Side-chain replacements in a minibinder against ATP synthase epsilon chain

The target is the ATP synthase epsilon chain from Commensalibacter.

Target sequence: MSIQLEIVSPEKVVVSQQVDMAVLPGLEGDIAAMEGHVPMILLLRGGVIHLYVGDKITDSFFVESGFAEMKETGCTVLAKEVKKLDELSEEVATKLLADLEESFKEAAKGNDAERQRELIDEMQNAQVMLELATSVKK

Starting binder sequence: GLAEINRQRGGLRYMRREFAPLIKYFMKEAKGNGNKRVQKIVKDFEKRFDAYIKEQFALLDAAEAAL

The predicted pose of the binder on its target:
Amino acid sequence: MSIQLEIVSPEKVVVSQQVDMAVLPGLEGDIAAMEGHVPMILLLRGGVIHLYVGDKITDSFFVESGFAEMKETGCTVLAKEVKKLDELSEEVATKLLADLEESFKEAAKGNDAERQRELIDEMQNAQVMLELATSVKK
Amino acid sequence: GLAEINRQRGGLRYMRREFAPLIKYFMKEAKGNGNKRVQKIVKDFEKRFDAYIKEQFALLDAAEAAL
Repeated sequence: MSIQLEIVSPEKVVVSQQVDMAVLPGLEGDIAAMEGHVPMILLLRGGVIHLYVGDKITDSFFVESGFAEMKETGCTVLAKEVKKLDELSEEVATKLLADLEESFKEAAKGNDAERQRELIDEMQNAQVMLELATSVKK
Repeated sequence: GLAEINRQRGGLRYMRREFAPLIKYFMKEAKGNGNKRVQKIVKDFEKRFDAYIKEQFALLDAAEAAL
């Protein structure tokens, strides 16, 4: 009937509750975690986790790059960043993208491939955040 | 067939390559924050992940042997 969902950041356990289903932003597409799901481990892209009680979404969280483990009665999500969807800000996301673009230009000048790759990931996450913040206001 | 098996092996190698730095990141940050609960969650996951990867490669090896 329900599963124990934990959404965890490096600093703390952000969510720990029973839900009927959680829809996760898997790298290969959205996937539902619910009771009876076969054990599975997956990479997550920046996106939204929707929590369901019954047929209704009761909470939604933006998560950054991370991973999840799904089990028959539980699901654990580890994400670098976790925010409630309604706490996202277009202004904050726009400023973050601008700052990241500037950092990427600096890394490109220095030919620091590892730094460039990190910044690309961060920019992708910030772009998803901006799109979600824009969509939520509508 | 063998092509499908090798495609799946490539996926597992990619998965291992992507997960290892994430696991290390989460453990480093959890230790820095002093959060024992998060540390345990990450450590338990690492153990299960390593077992999962090992099992998946073994299943693919068996599938190839059955060709």

All structures and binding outcomes described here are computed predictions, and none has been measured.

Step 1 makes the binder replacement F45→V, which comes out ahead in the prediction and becomes the parent, the design on which further steps build. In helix 2, F45 lies against target I41, F67 and E69, whereas the smaller valine meets target F67 and L78. Helix 1 also changes its contacts: binder Y14, L22 and Y25 gain target L43, K80 and P10, respectively, while binder F19 loses target I41, L42 and L43. The benefit may come from this resettling more than from valine itself.

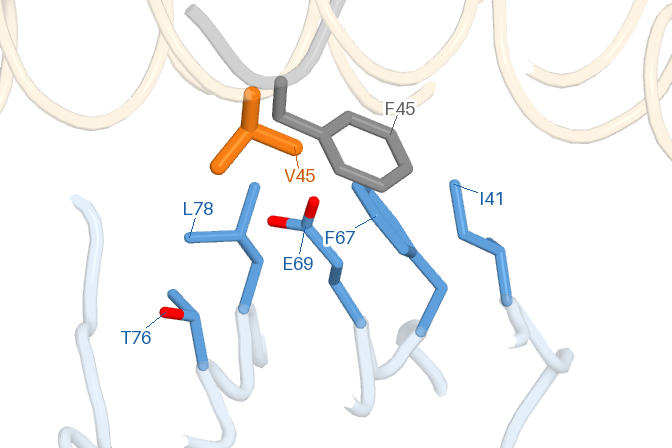
F45→V with target I41, F67, E69 and L78, showing the old side chain in gray, the new one in orange and target residues in blue. Only one of the repeated predictions is pictured each time, with dashes for its possible hydrogen bonds; the text counts only contacts that most of the models share.

Step 2 combines Y25→E, V38→R and R48→Y, and the variant is less likely to bind, by the model. In helix 1, binder E25 loses target K80 and sits near the like charge of target E11. In helix 2, R38 keeps target V8 but loses P10 and K12, and binder Y48 trades a salt bridge with target E69 for contact with target I41 and L43. The hydrogen bond from binder loop residue N35 to the target E11 backbone also disappears. Any of these could contribute, and the parent stays.

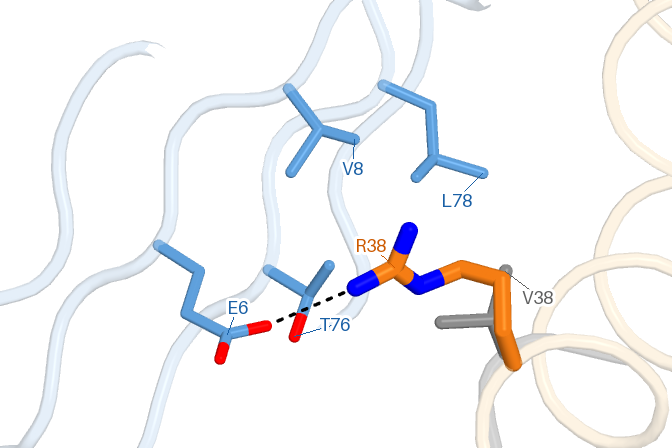
V38→R near target E6, V8, T76 and L78, with the old binder laid onto the new pose.

In step 3, R37→E comes out about level with the parent and is not kept. Both side chains at this helix 2 position rest against target V13. Reversing the charge has little effect, which suggests that the contact relies on the carbon stem they share.

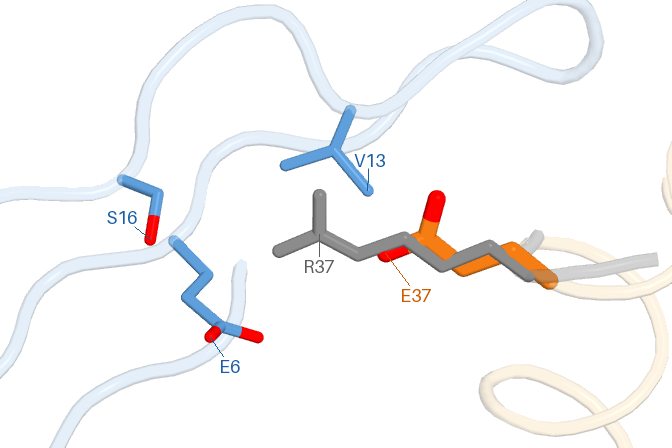
R37→E with target E6, V13 and S16.

Step 4, R37→I, leaves the predicted chance of binding essentially unchanged. Isoleucine only grazes target V13, and binder M15 gains contact with target L43. A branched hydrophobic residue seems to offer no advantage here, and the parent is retained.

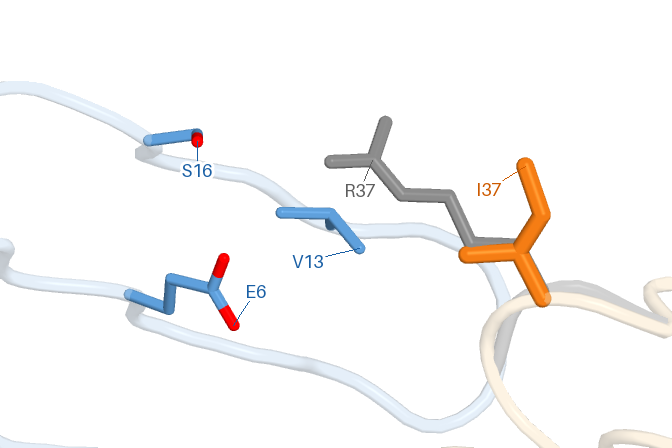
R37→I with target E6, V13 and S16.

With N33→W in step 5, the design is neither ahead nor behind in the prediction. At the end of helix 1, a hydrogen bond to the target P10 backbone gives way to tryptophan lying against target E11, while binder Y25 and F26 lose target P10 and V8, respectively. The new contact may roughly offset these losses. The replacement is set aside.

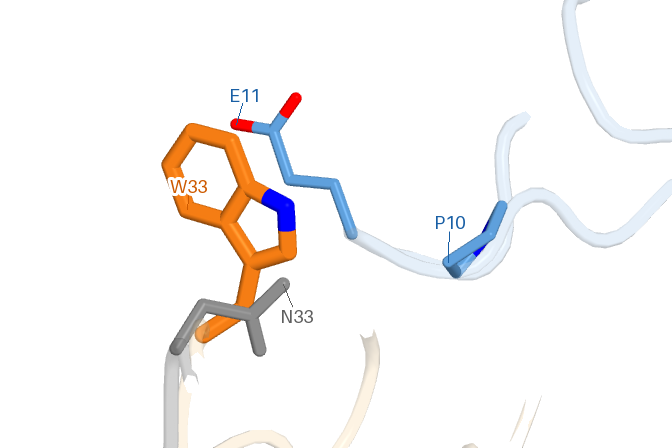
N33→W beside target P10 and E11.

Step 6 introduces I41→W in binder helix 2, and the variant falls far behind in the prediction. The isoleucine touches target V8, whereas tryptophan lies against target T76 and L78. Binder F26 and N33 gain contacts, but binder Y14, M15 and L22 lose target I41's neighbourhood and the K80 loop in part: Y14 leaves L43, M15 leaves I41 and L22 leaves K80. The large ring probably alters how both helices sit, and it is not kept.

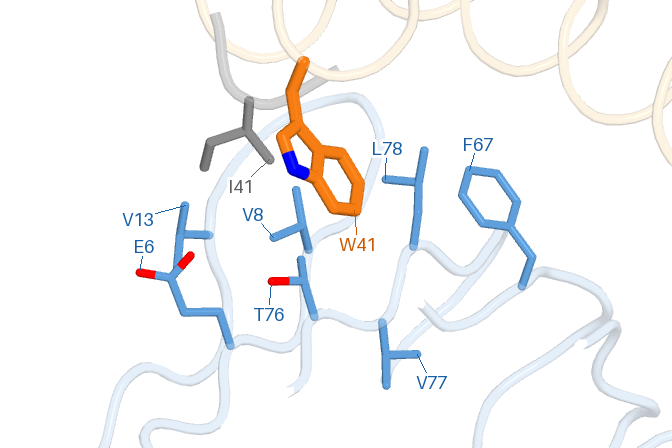
Binder I41→W among target V8, V13, F67, T76 and L78.

Step 7 tests I41→K at the same binder position, giving a design that is less likely to bind, by the model. Lysine forms a salt bridge with target E6 and touches target V13, but leaves V8. An exposed ion pair apparently does not make up for the hydrophobic fit against target V8, which tryptophan also loses. The parent keeps isoleucine.

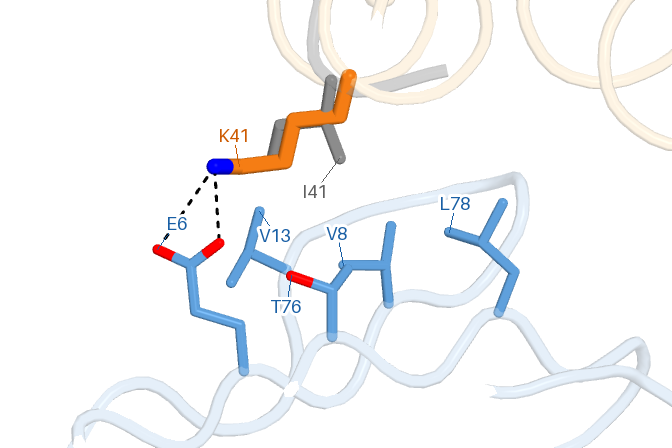
Binder I41→K with target E6, V8 and V13.

In step 8, R37→W comes out behind in the prediction and is dropped. Tryptophan loses target V13 and finds no stable partner, and binder Y14, L22 and Y25 separate from target L43, K80 and P10, respectively. Since glutamate and isoleucine are tolerated here, the bulk of the ring is a likelier cause than the missing positive charge.

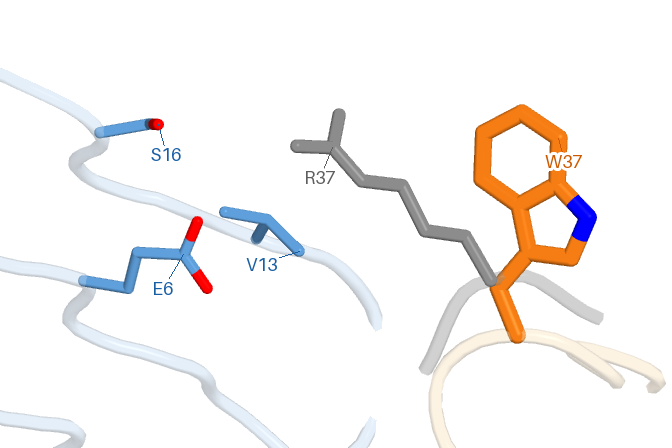
R37→W with target E6, V13 and S16.

Step 9 joins R37→A, I41→H and Y52→V in helix 2, and the model finds the result much less likely to bind. Binder A37 hardly reaches target V13, while binder H41 retains target V8 and adds a hydrogen bond to target E6. Binder Y52 covers target M40 and I41, but valine only brushes the latter. Shortening two side chains plausibly removes useful packing, although the histidine's effect cannot be separated. The parent stands.

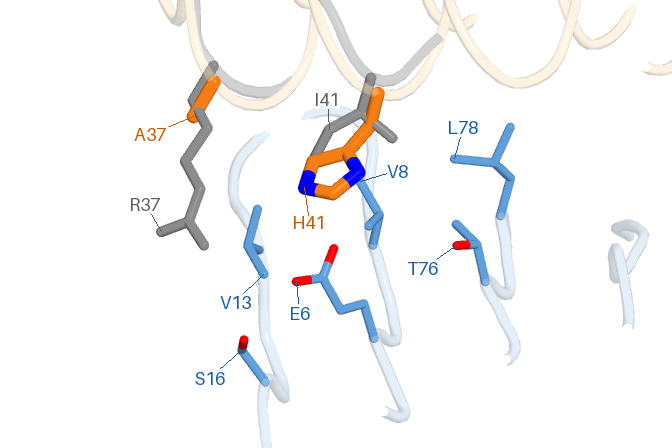
Binder I41→H and R37→A with target E6, V8 and V13.

Step 10 makes L22→F in helix 1, and this design is more likely to bind, by the model. Phenylalanine preserves the leucine's contacts with target G66, F67 and K80 and extends to L78. Binder Y14, M15 and N33 gain target L27, L42 and E11, respectively, while binder E18 and Y25 lose target L43 and P10. The flat ring probably covers more of the hydrophobic surface around target G66, where the lack of a side chain leaves room. This variant becomes the parent.

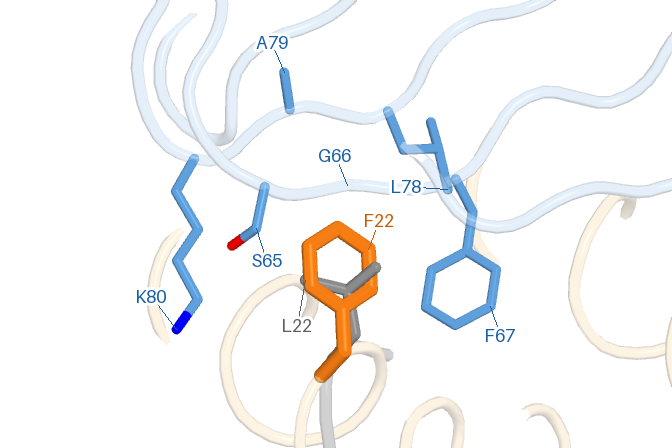
L22→F with target G66, F67, L78 and K80.

Step 11, D50→Y, makes no appreciable difference to the prediction and is not adopted. Neither residue at this helix 2 position holds a lasting contact with the target, which probably explains why such different chemistry is tolerated.

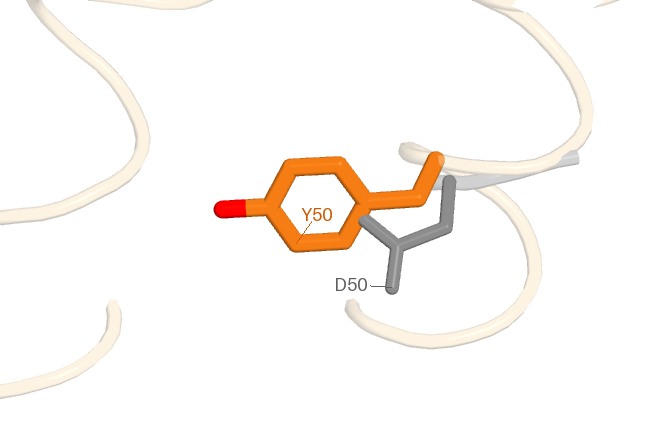
D50→Y, with no target residue close enough to be drawn.

Step 12 combines F26→M, R37→E and V45→F, and the variant moves ahead in the prediction. In helix 1, the flexible M26 keeps target S9, P10, L78 and A79 but releases V8. Binder E37 stays against target V13 without the salt bridge to target E6 that arginine makes in this parent. Binder V45 touches only target L78, whereas F45 spans target I41, F67, A68, E69, T76 and L78. Elsewhere, binder E18 regains target L43, binder F22 adds target A79, and binder N33 hydrogen bonds to the target P10 backbone.

The broad reach of F45 is a plausible contributor, but removing this same ring is favored in step 1. Its value may therefore depend on its surroundings, including binder positions 22 and 26. No single replacement can take the credit, and all three pass into the new parent.

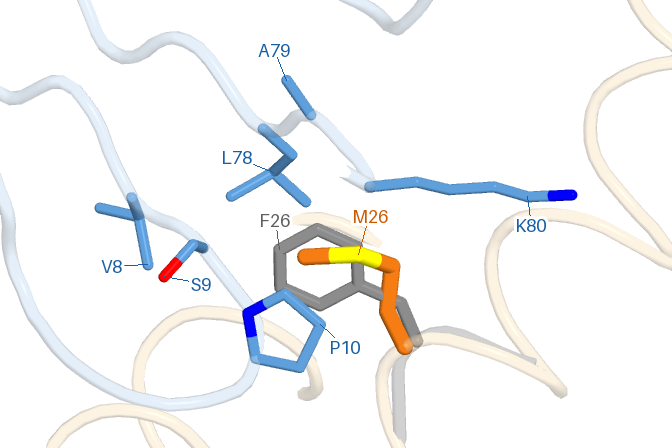
F26→M with target V8, S9, P10, L78 and A79.

In step 13, R48→N is about as likely to bind as the parent, by the model. In helix 2, arginine forms a salt bridge with target E69 but also lies near the positive target K71. Neutral asparagine hydrogen bonds to the same glutamate, so the loss of attraction and the relief of repulsion may cancel. The parent retains R48.

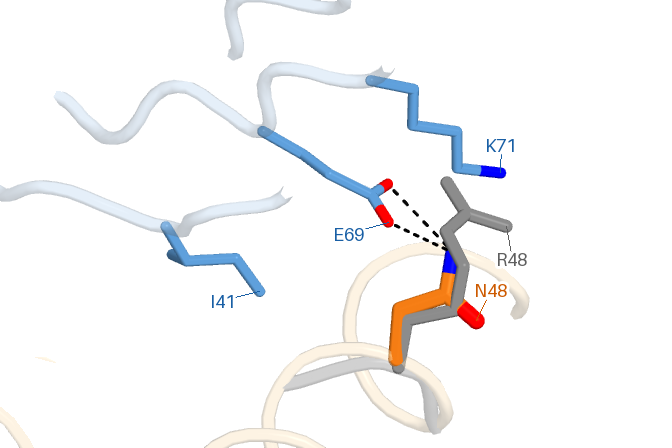
R48→N with target I41, E69 and K71.

Step 14 applies G10→K, V38→I and V42→L together, and the prediction stays about even. Binder position 10 has no consistent target partner as either residue. Binder I38 meets target V8, P10 and K12 just as valine does, and binder L42 makes fuller contact with target L78. Binder M26 gains target K80 while binder E37 loses target V13. The modest enlargements in helix 2 appear to fit without adding much, and none of the three replacements is kept.

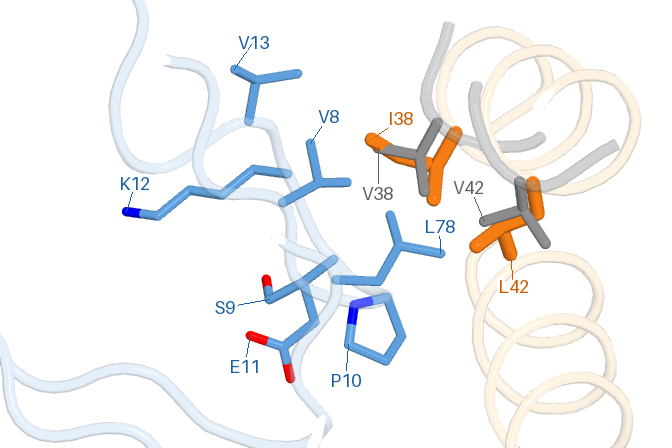
V38→I and V42→L with target V8, P10, K12 and L78.

Step 15 takes V42→L alone, which also ties with the parent in the prediction. Leucine again settles against target L78, which valine only skims. Binder M26 gains target K80, and binder Y14 loses target L27. Closer contact at position 42 thus brings no evident net benefit, and valine stays.

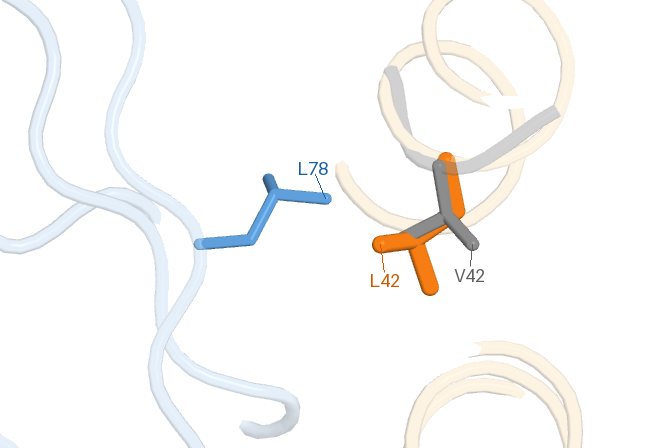
V42→L beside target L78.

Step 16 brings together M15→Q, F45→L and F49→L, leaving the design far less likely to bind, by the model. In helix 1, Q15 exchanges methionine's hydrophobic contacts with target L42 and F67 for a hydrogen bond to the target I41 backbone. In helix 2, L45 retains only target E69 and L78, and binder L49 touches target I41 and E69 in place of I41 and F67. All three positions thus let go of target F67, a likely cause of the decline, though their separate shares are unknown. The parent is unchanged.

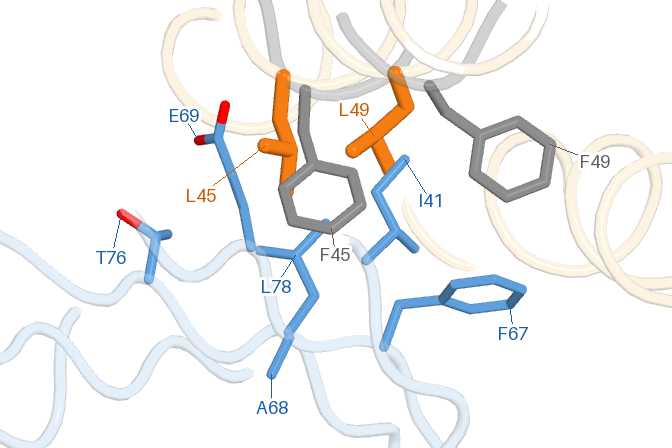
F45→L and F49→L with target I41, F67, E69 and L78.

With Y52→R in step 17, the variant comes out behind in the prediction and is discarded. Arginine keeps target I41 but shifts from target M40 to P39, and binder Y14 loses target L27. An aromatic ring probably covers this nonpolar patch better than a flexible, charged chain. The valine in step 9 also loses target M40, which fits this reading.

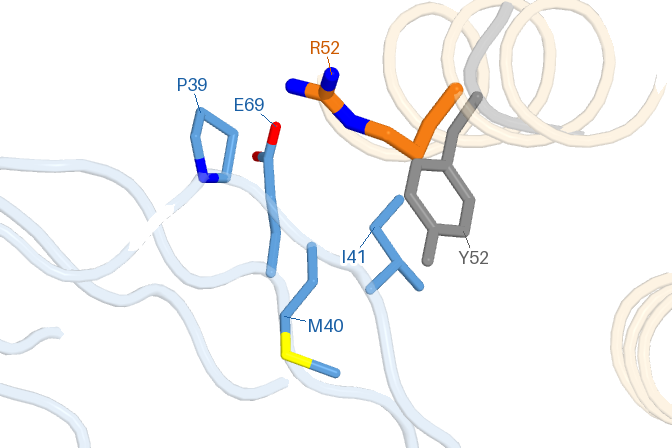
Y52→R with target P39, M40 and I41.

Step 18, E29→K in helix 1, comes out level in the prediction, so the parent remains. Either side chain leans on target P10, and lysine gains no salt bridge with the nearby target E11. As at binder position 37, the sign of the charge seems to matter little.

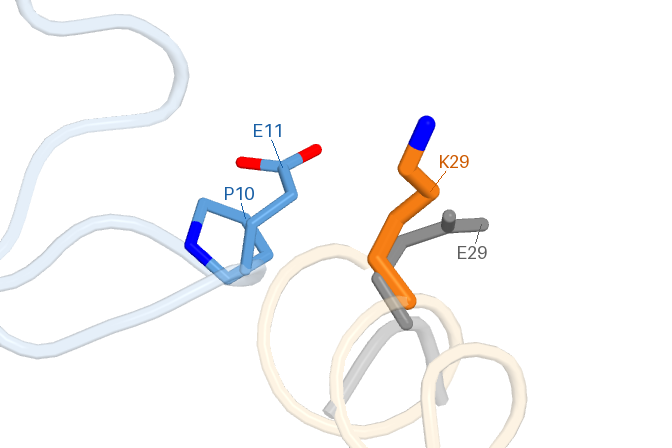
E29→K beside target P10 and E11.

Step 19 combines F22→W, F45→W and Y52→F, and the design lands far behind the parent in the prediction. Binder W22 loses target A79, binder W45 and F52 keep the partners of the residues they replace, and binder M26 gains target K80. These small differences do not explain so large a drop. The tryptophans may crowd the interface, but the loss of the tyrosine hydroxyl is not tested separately. None is carried forward.

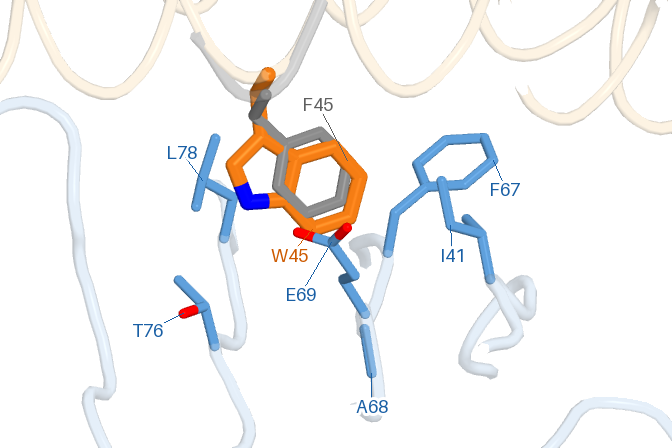
F45→W with target I41, F67, A68, E69, T76 and L78.

The best design overall is the parent from step 12, which is far more likely to bind than the start, by the model, and has a confidently predicted interface. It differs from the start by L22→F, F26→M and R37→E, with position 45 back at phenylalanine.

Final binder sequence: GLAEINRQRGGLRYMRREFAPFIKYMMKEAKGNGNKEVQKIVKDFEKRFDAYIKEQFALLDAAEAAL

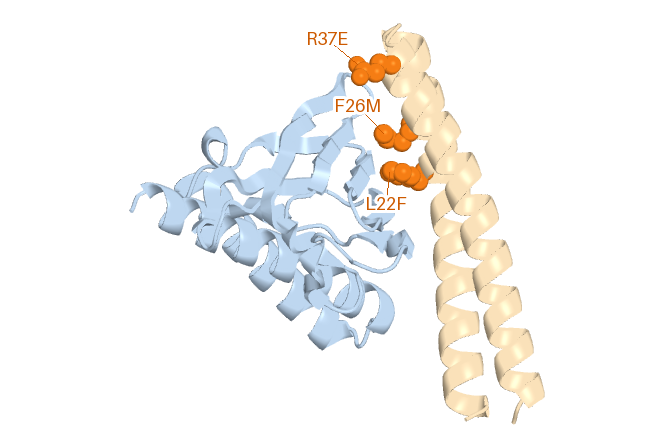
The whole final complex, with the target in pale blue, the binder in pale orange and the side chains that differ from the start as orange spheres.

For this target, the predictions favor a hydrophobic face spread over two helices and covering target I41, F67 and L78. Binder F22 has the most direct support, while binder M15, M26, F45 and F49 complete that face and are supported only in combination. On either side, the predictions favor a compact aliphatic residue at binder position 41, against target V8, and tyrosine at binder position 52, against target M40 and I41. Valine or isoleucine suits binder position 38, near the loop around target P10, whose backbone forms hydrogen bonds with binder N33 and N35.

The periphery is more permissive: binder positions 29 and 37 accept either charge, 48 accepts a neutral hydrogen bond donor, and 33, 42 and 50 tolerate the larger residues tried. The predictions disfavor tryptophan at binder 37 or 41 and positive residues at binder 41 or 52. On the weaker evidence of combined replacements, they also disfavor uncovering target F67 or enlarging both binder F22 and F45 to tryptophan.